# Design review: a minibinder against an AbiEii/AbiGii family nucleotidyl transferase

The target was a nucleotidyl transferase of the AbiEii/AbiGii toxin family, from Holophagaceae.

Target sequence: MLDARLVAHLSDRKASFCLIGGLGLAAWGVARYTADADLLTLDARVLEPAFWADWDEGLPRITKGDVDDPLGGVVRFPGPPRQDLILGRGAAARIALDTSERSEAFPCPVASPLGLILLKLEASSPQDAADILALLGNAGALGRPSLKDDVAAAVPRLTREAQAFWSKVSSL

Starting binder sequence: MSEEEKRRRVWEEFQELFEAFQEVLDKGDPEEVREAFKFFVEKVRKLIEDLDEEEREYFERIIEFLEEIVEEALEERERERRR

The predicted pose of the binder on its target:
Amino acid sequence: MLDARLVAHLSDRKASFCLIGGLGLAAWGVARYTADADLLTLDARVLEPAFWADWDEGLPRITKGDVDDPLGGVVRFPGPPRQDLILGRGAAARIALDTSERSEAFPCPVASPLGLILLKLEASSPQDAADILALLGNAGALGRPSLKDDVAAAVPRLTREAQAFWSKVSSL
Amino acid sequence: MSEEEKRRRVWEEFQELFEAFQEVLDKGDPEEVREAFKFFVEKVRKLIEDLDEEEREYFERIIEFLEEIVEEALEERERERRR
């Protein structure tokens, strides 16, 4: 379950963020509820211990990514339920955050279907493939008839691995 | 129930079936994974049996694609074990 205190902490410090992962999918009705929450930000301050100095439960677990890692880092809040705040990198993260939308289900912005697909293309696991297909399969019901075309237009900005993955998904 | 709502429920059940399979993929040896994937396919085929032919054919292509992705994941694990 997403912790309202975490949402408030980020909002009070003007750190932009959005919900991704399994709860992001659930917000769009293409997956059931999951207990763990994943948040995406591009604000590198979240990796600094000082950013969490006022956090009531003590310092969360901060893991910084190396320059070559796909993520800038992860801030992990122990559960139950676990909450991960991910410092993203690259175009998929930028688009997901920039196109995030208000949600009636959650007290924070949620990555758009476009943003969720781009993030999952970069991750490229079998579950990500299934999730991408479900989002595309529901594009009409989501009111996003251009979703596949929007993904195709953004894919050239992604890694070569994500582009290859999209080539397979889009040929179905 | 509308056709859109029926499709949403089909995709929701598809997702639930794949999540159950994913748990086996994460922990199982290749034989366990392949048996679990066969079970997943059997369940998906029952799930989609009342859809029209075009939609059923689409799901069959999805199954084939997912099988390829799963086999690639198993091959990657095998390479790592040999190293």
């Amino acid at each position: 379950m997403l912790d309202a205190r975490l949402v408030a902490h980020l909002s009070d410090r003007k750190a932009s963020f959005c919900l991704i992962g399994g709860l992001g999918l659930a917000a769009w009705g293409v997956a059931r509820y999951t207990a763990d929450a994943d948040l995406l930000t591009l604000d590198a301050r979240v990796l600094e211990p000082a950013f969490w100095a006022d956090w009531d439960e003590g310092l969360p677990r901060i893991t910084k990514g190396d320059v070559d890692d796909p993520l800038g880092g992860v801030v992990r809040f122990p559960g139950p339920p676990r909450q991960d705040l991910i410092l993203g990198r690259g175009a998929a993260a930028r688009i997901a955050l920039d196109t995030s939308e208000r949600s009636e289900a959650f007290p924070c912005p949620v990555a758009s279907p476009l943003g969720l697909i781009l993030l999952k293309l970069e991750a490229s696991s079998p579950q990500d493939a299934a999730d991408i297909l479900a989002l595309l399969g529901n594009a009409g019901a989501l009111g996003r008839p251009s979703l596949k075309d929007d993904v195709a237009a953004a894919v050239p900005r992604l890694t070569r691995e994500a582009q290859a993955f999209w080539s397979k998904v889009s040929s179905l | 129930m509308s056709e859109e709502e029926k499709r949403r429920r089909v995709w929701e059940e598809f997702q639930e079936l794949f999540e159950a399979f994913q748990e086996v993929l994460d922990k199982g040896d290749p034989e366990e994974v392949r048996e679990a994937f066969k079970f997943f396919v059997e369940k998906v085929r029952k799930l989609i049996e009342d859809l029209d032919e075009e939609e059923r054919e689409y799901f069959e292509r999805i199954i084939e694609f997912l099988e390829e992705i799963v086999e690639e994941a198993l091959e990657e694990r095998e390479r790592e074990r040999r190293r």

All structures and outcomes here were predicted by computer, and none was tested experimentally.

## 1. Glutamine 15 to phenylalanine, alanine 73 to leucine

Mutating binder glutamine 15 to phenylalanine and alanine 73 to leucine sent computed binding sharply down from the starting design. Gln15, on helix 1, had hydrogen-bonded to target Asp131 and rested against Ala134, while binder Ala73, on helix 3, only grazed target Pro126. The mutant could not be placed reliably. Phenylalanine cannot donate that hydrogen bond, a plausible cost, though neither mutation was tested alone.

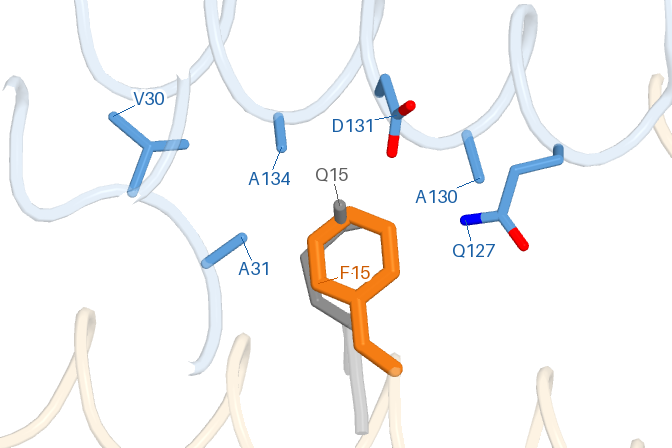
Glutamine 15 to phenylalanine near target Asp131 and Ala134, with the old side chain gray, the new one orange and target residues blue. Only one of the repeated predictions is pictured each time, with dashes for its possible hydrogen bonds; only those that persist from model to model count as bonds in the text.

## 2. Tryptophan 11 to tyrosine, glutamine 15 to tyrosine

The mutant combining tryptophan 11 to tyrosine with glutamine 15 to tyrosine scored far below the running best, still the starting design. Binder Trp11 had covered target Leu133, Ala134, Gly137 and Asn138, and no dependable complex emerged for the mutant. Tyrosine may have been too small at position 11, too bulky beside target Asp131 at position 15, or both.

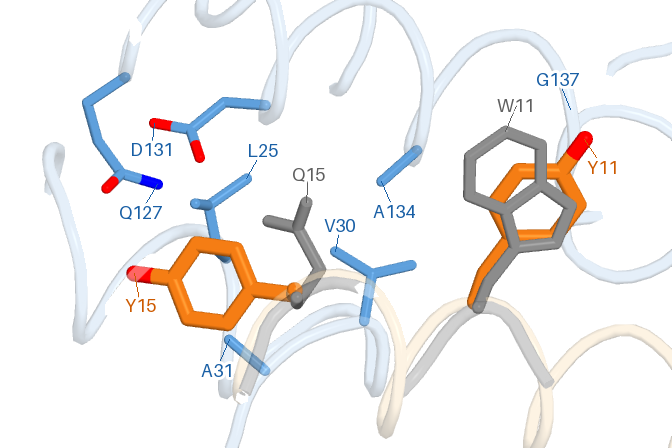
Tryptophan 11 to tyrosine and glutamine 15 to tyrosine, near target Asp131, Ala134 and Gly137.

## 3. Glutamate 4 to aspartate, phenylalanine 18 to lysine

Changing glutamate 4 to aspartate and phenylalanine 18 to lysine was computed to be strongly unfavorable. Binder Glu4 had only brushed target Gly140 and Ala141, whereas Phe18 lay against target Pro126, Gln127 and Ala130. The mutant's position was uncertain. Putting a charge on that largely nonpolar patch seemed the likelier cause, although the two effects were not separated.

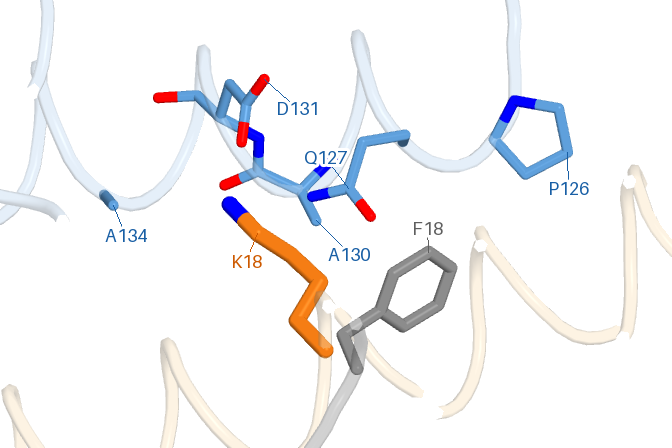
Phenylalanine 18 to lysine, overlaid on the earlier design's pose beside target Pro126, Gln127 and Ala130.

## 4. Arginine 8 to tryptophan, glutamine 22 to leucine

With arginine 8 to tryptophan and glutamine 22 to leucine, computed binding went down. Binder Arg8 had hydrogen-bonded to the backbone of target Trp28 and Gly29; Trp8 kept only the bond to Gly29 and leaned on that residue. Binder Leu22 contacted target Pro126 and Gln127 but lacked glutamine's hydrogen bond to the Gln127 backbone, and binder Phe18 lost contact with Gln127. The added nonpolar contact apparently did not repay these losses.

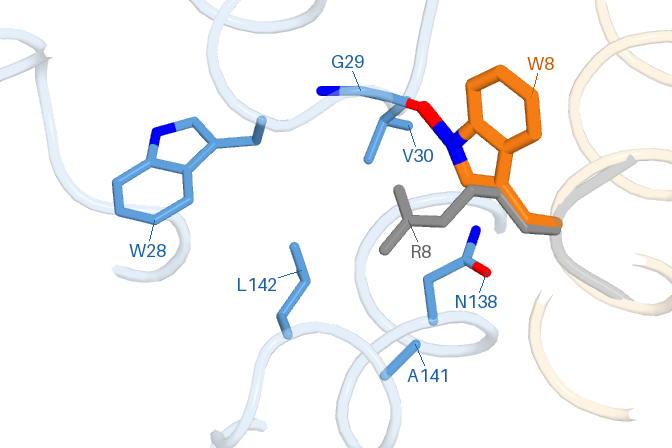
Arginine 8 to tryptophan beside target Trp28 and Gly29.

## 5. Glutamate 4 to proline, phenylalanine 18 to tyrosine

Glutamate 4 to proline, paired with phenylalanine 18 to tyrosine, scored far below the running best. No trustworthy arrangement was predicted, so the cause remained open. Proline could have disturbed the start of binder helix 1, or the tyrosine hydroxyl could have fitted poorly where Phe18 had met target Pro126, Gln127 and Ala130.

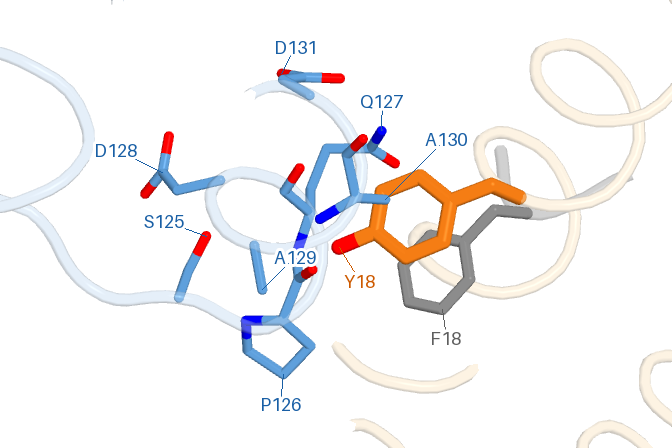
Phenylalanine 18 to tyrosine, overlaid on the earlier design's pose near target Pro126, Gln127 and Ala130.

## 6. Phenylalanine 18 to tryptophan, glutamate 19 to valine

Mutating phenylalanine 18 to tryptophan and glutamate 19 to valine was computed to be unfavorable. Binder Trp18 retained the contacts with target Pro126, Gln127 and Ala130 and added a hydrogen bond to Gln127. Binder Glu19, however, had formed a salt bridge with target Arg32, and Val19 made no lasting contact. Losing the charge pair may have outweighed any benefit from the larger ring.

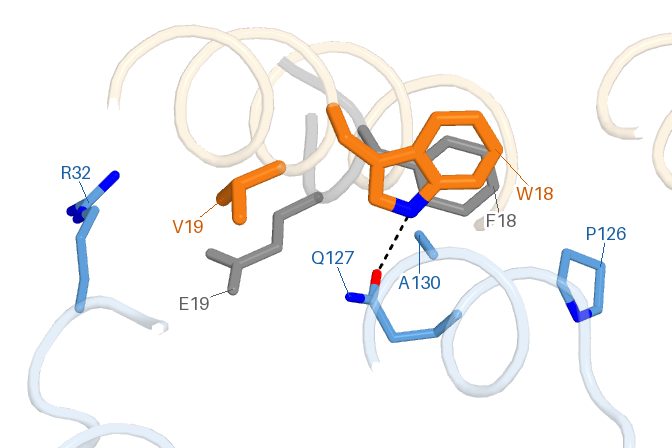
Phenylalanine 18 to tryptophan and glutamate 19 to valine, with target Arg32, Pro126, Gln127 and Ala130.

## 7. Tryptophan 11 to leucine, glutamate 16 to aspartate

Computed binding went down steeply with tryptophan 11 to leucine and glutamate 16 to aspartate. Binder Glu16 had lain against target Arg32, and Trp11 across the target helix around Gly137; the mutant found no convincing placement. Both side chains became smaller, so either might have fallen short of its partners, even though leucine kept position 11 hydrophobic.

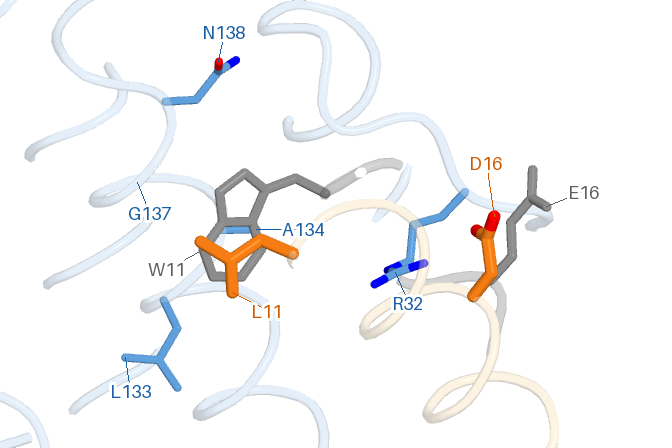
Tryptophan 11 to leucine and glutamate 16 to aspartate, with target Arg32, Leu133 and Gly137.

## 8. Tryptophan 11 to glutamine

On its own, tryptophan 11 to glutamine scored far below the running best. The packing against target Leu133, Ala134, Gly137 and Asn138 gave way to an uncertain complex. Alanine and glycine leave a shallow surface on a helix, which a broad indole ring probably covered better than a flexible amide could.

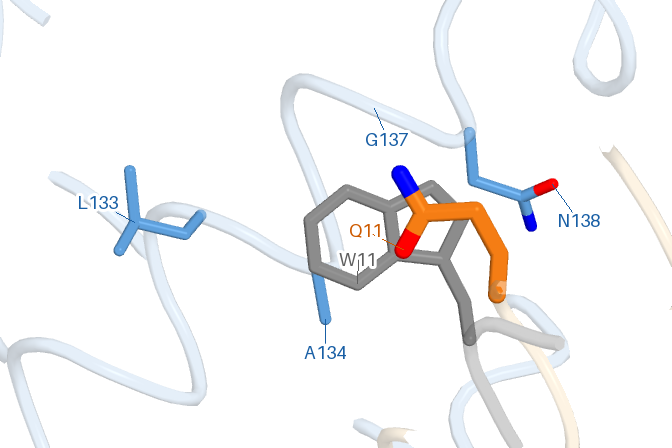
Tryptophan 11 to glutamine, facing target Leu133, Ala134, Gly137 and Asn138.

## 9. Alanine 73 to tryptophan

Changing alanine 73 to tryptophan brought computed binding down. Binder Trp73 pressed against target Pro126, which alanine had hardly reached, but binder Gln22 stopped packing against target Gln127. The extra bulk may have shifted the neighboring contacts enough to cost more than it added.

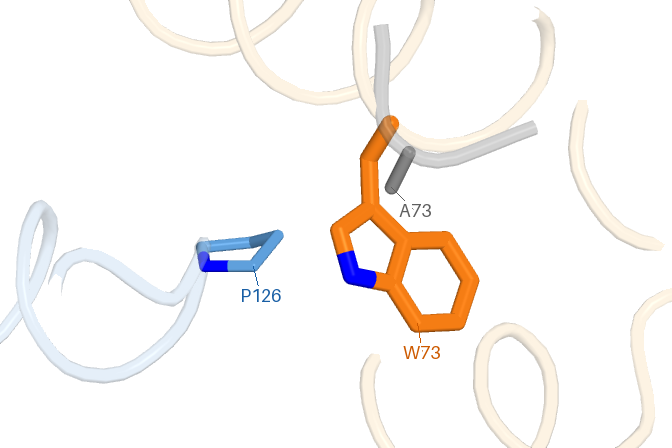
Alanine 73 to tryptophan next to target Pro126.

## 10. Tryptophan 11 to glutamate

The mutation of tryptophan 11 to glutamate was computed to be highly unfavorable. Its new contacts could not be assigned reliably. A carboxylate is costly to shield from water and presumably made a poor substitute for the ring over target Leu133 and Ala134. Neutral glutamine had also fared badly, so charge was unlikely to be the whole explanation.

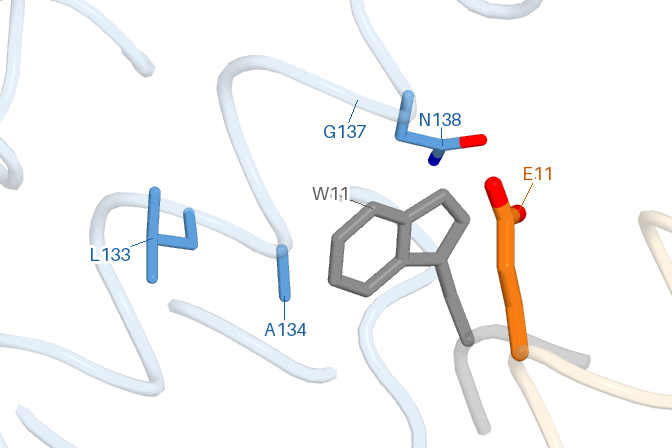
Tryptophan 11 to glutamate, with target Leu133, Ala134, Gly137 and Asn138.

## 11. Tryptophan 11 to threonine

The tryptophan 11 to threonine mutant scored far below the starting design, which remained the running best. It had no well-defined position on the target. Threonine was probably too short to span target Leu133 through Asn138, in keeping with the idea that every replacement at this position lacked tryptophan's large, flat surface.

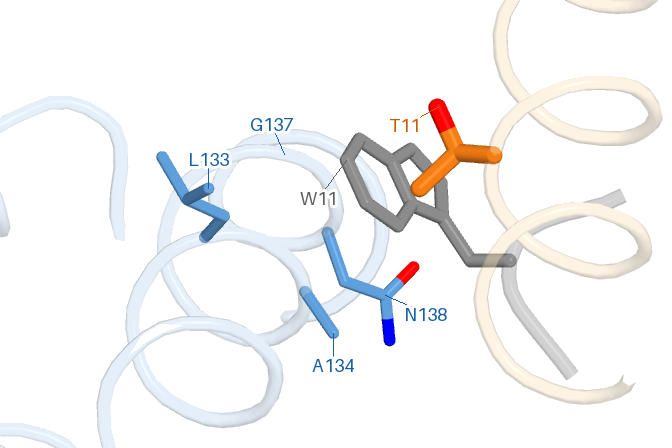
Tryptophan 11 to threonine, opposite target Leu133, Ala134, Gly137 and Asn138.

## 12. Glutamine 22 to asparagine

Mutating glutamine 22 to asparagine sent computed binding sharply up, and this mutant became the running best. Binder Gln22 had packed against target Gln127 and hydrogen-bonded to its backbone, whereas Asn22, one methylene shorter, only skimmed Pro126 and Gln127. The contacts did not explain the gain. The shorter side chain may have relieved crowding, but that was conjecture.

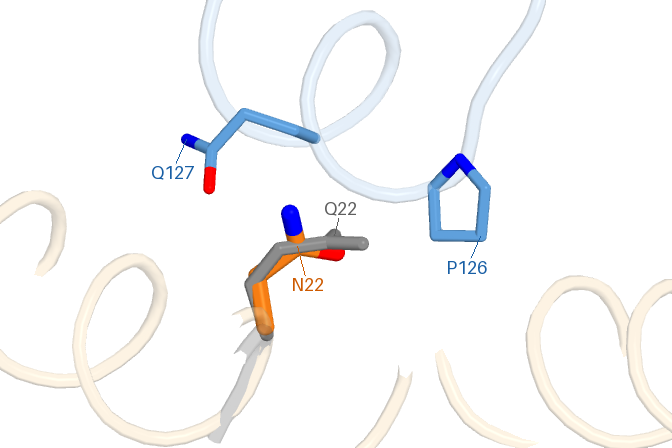
Glutamine 22 to asparagine beside target Pro126 and Gln127.

## 13. Glutamate 55 to asparagine

Added to the Asn22 design, glutamate 55 to asparagine scored about level with the running best and was not kept. Neither side chain at this helix 3 position engaged the target consistently, which fitted the neutral result. Contacts of binder Phe14 with target Ala130 and binder Ile69 with target Phe165 disappeared without evident cost.

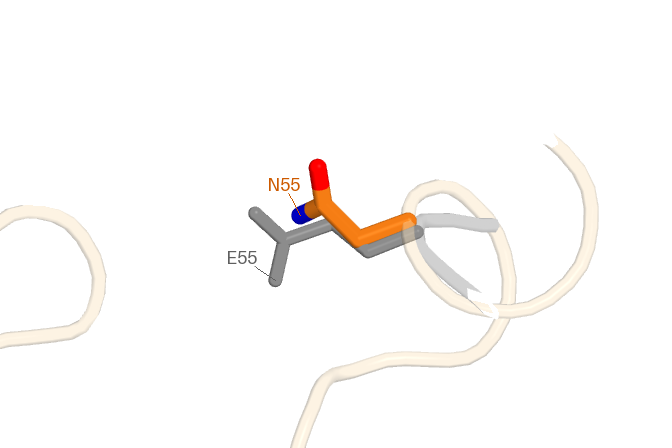
Glutamate 55 to asparagine, with no target residue near enough to be drawn.

## 14. Glutamate 16 to isoleucine, isoleucine 69 to valine

Together, glutamate 16 to isoleucine and isoleucine 69 to valine were computed to be favorable, and both joined Asn22 in the running best. Each position kept its partners: target Arg32 for Ile16, and target Pro126 and Phe165 for Val69. Elsewhere, binder Phe65 regained contact with target Phe165 and binder Leu66 reached target Leu133, while binder Phe14 left target Ala130. The smaller valine may have let helix 3 settle closer, but neither mutation could be credited separately.

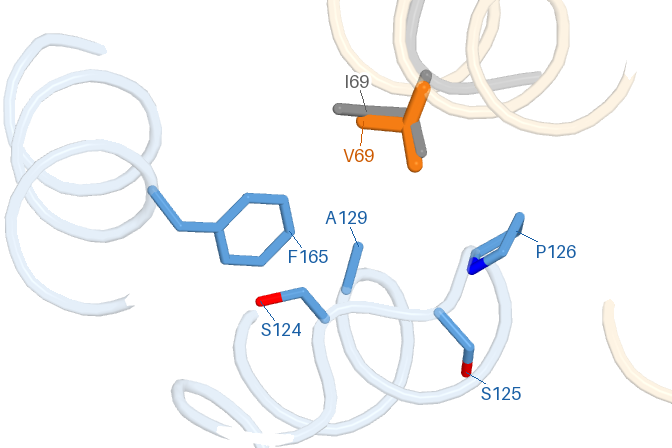
Isoleucine 69 to valine among target Pro126, Ala129 and Phe165.

## 15. Valine 69 to histidine

Changing valine 69 to histidine drove computed binding far down, so valine stayed. Binder Val69 had nestled against target Pro126 and Phe165, and the mutant yielded no reliable complex. A larger, polar imidazole probably suited this nonpolar site less well than either valine or isoleucine.

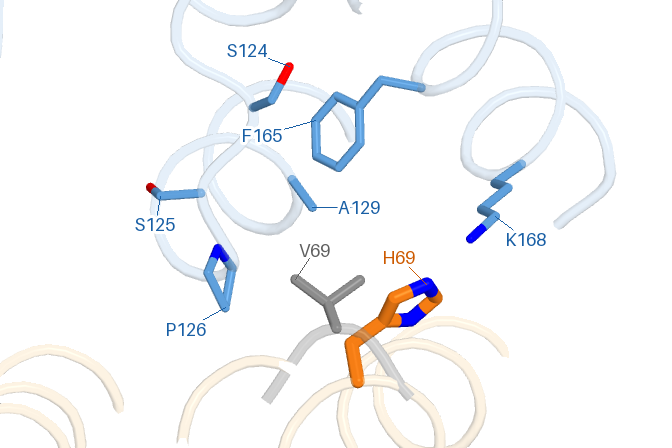
Valine 69 to histidine near target Pro126, Phe165 and Lys168.

## The best design and what the target wants

The best design was mutant 14, carrying glutamate 16 to isoleucine, glutamine 22 to asparagine and isoleucine 69 to valine. It scored far above the start, and its interface was predicted with confidence.

Final binder sequence: MSEEEKRRRVWEEFQILFEAFNEVLDKGDPEEVREAFKFFVEKVRKLIEDLDEEEREYFERIIEFLEEVVEEALEERERERRR

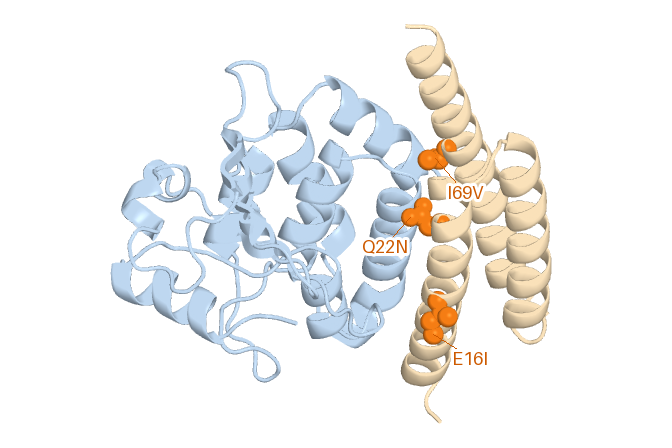
The final complex, with the target pale blue, the binder pale orange and side chains that differ from the start as orange spheres.

On binder helix 1, the predictions favored tryptophan at position 11, covering target Leu133, Ala134, Gly137 and Asn138, and the short asparagine over glutamine at position 22. Paired mutations gave less direct support to binder Gln15 as a hydrogen-bond donor to target Asp131, Phe18 as a nonpolar ring on target Pro126 and Ala130, and Ile16 and acidic Glu19 beside target Arg32.

On helix 3, they favored a compact hydrophobic residue at position 69. Binder Ile62, Phe65 and Leu66 covered target Leu133, and binder Tyr58 and Arg61 met target Leu172, although none of these was varied. The predictions argued against shrinking Trp11, placing histidine at position 69 or adding bulk at position 73 and, more tentatively, against aromatic rings at position 15, lysine or tyrosine at position 18, and giving up the Glu19 salt bridge.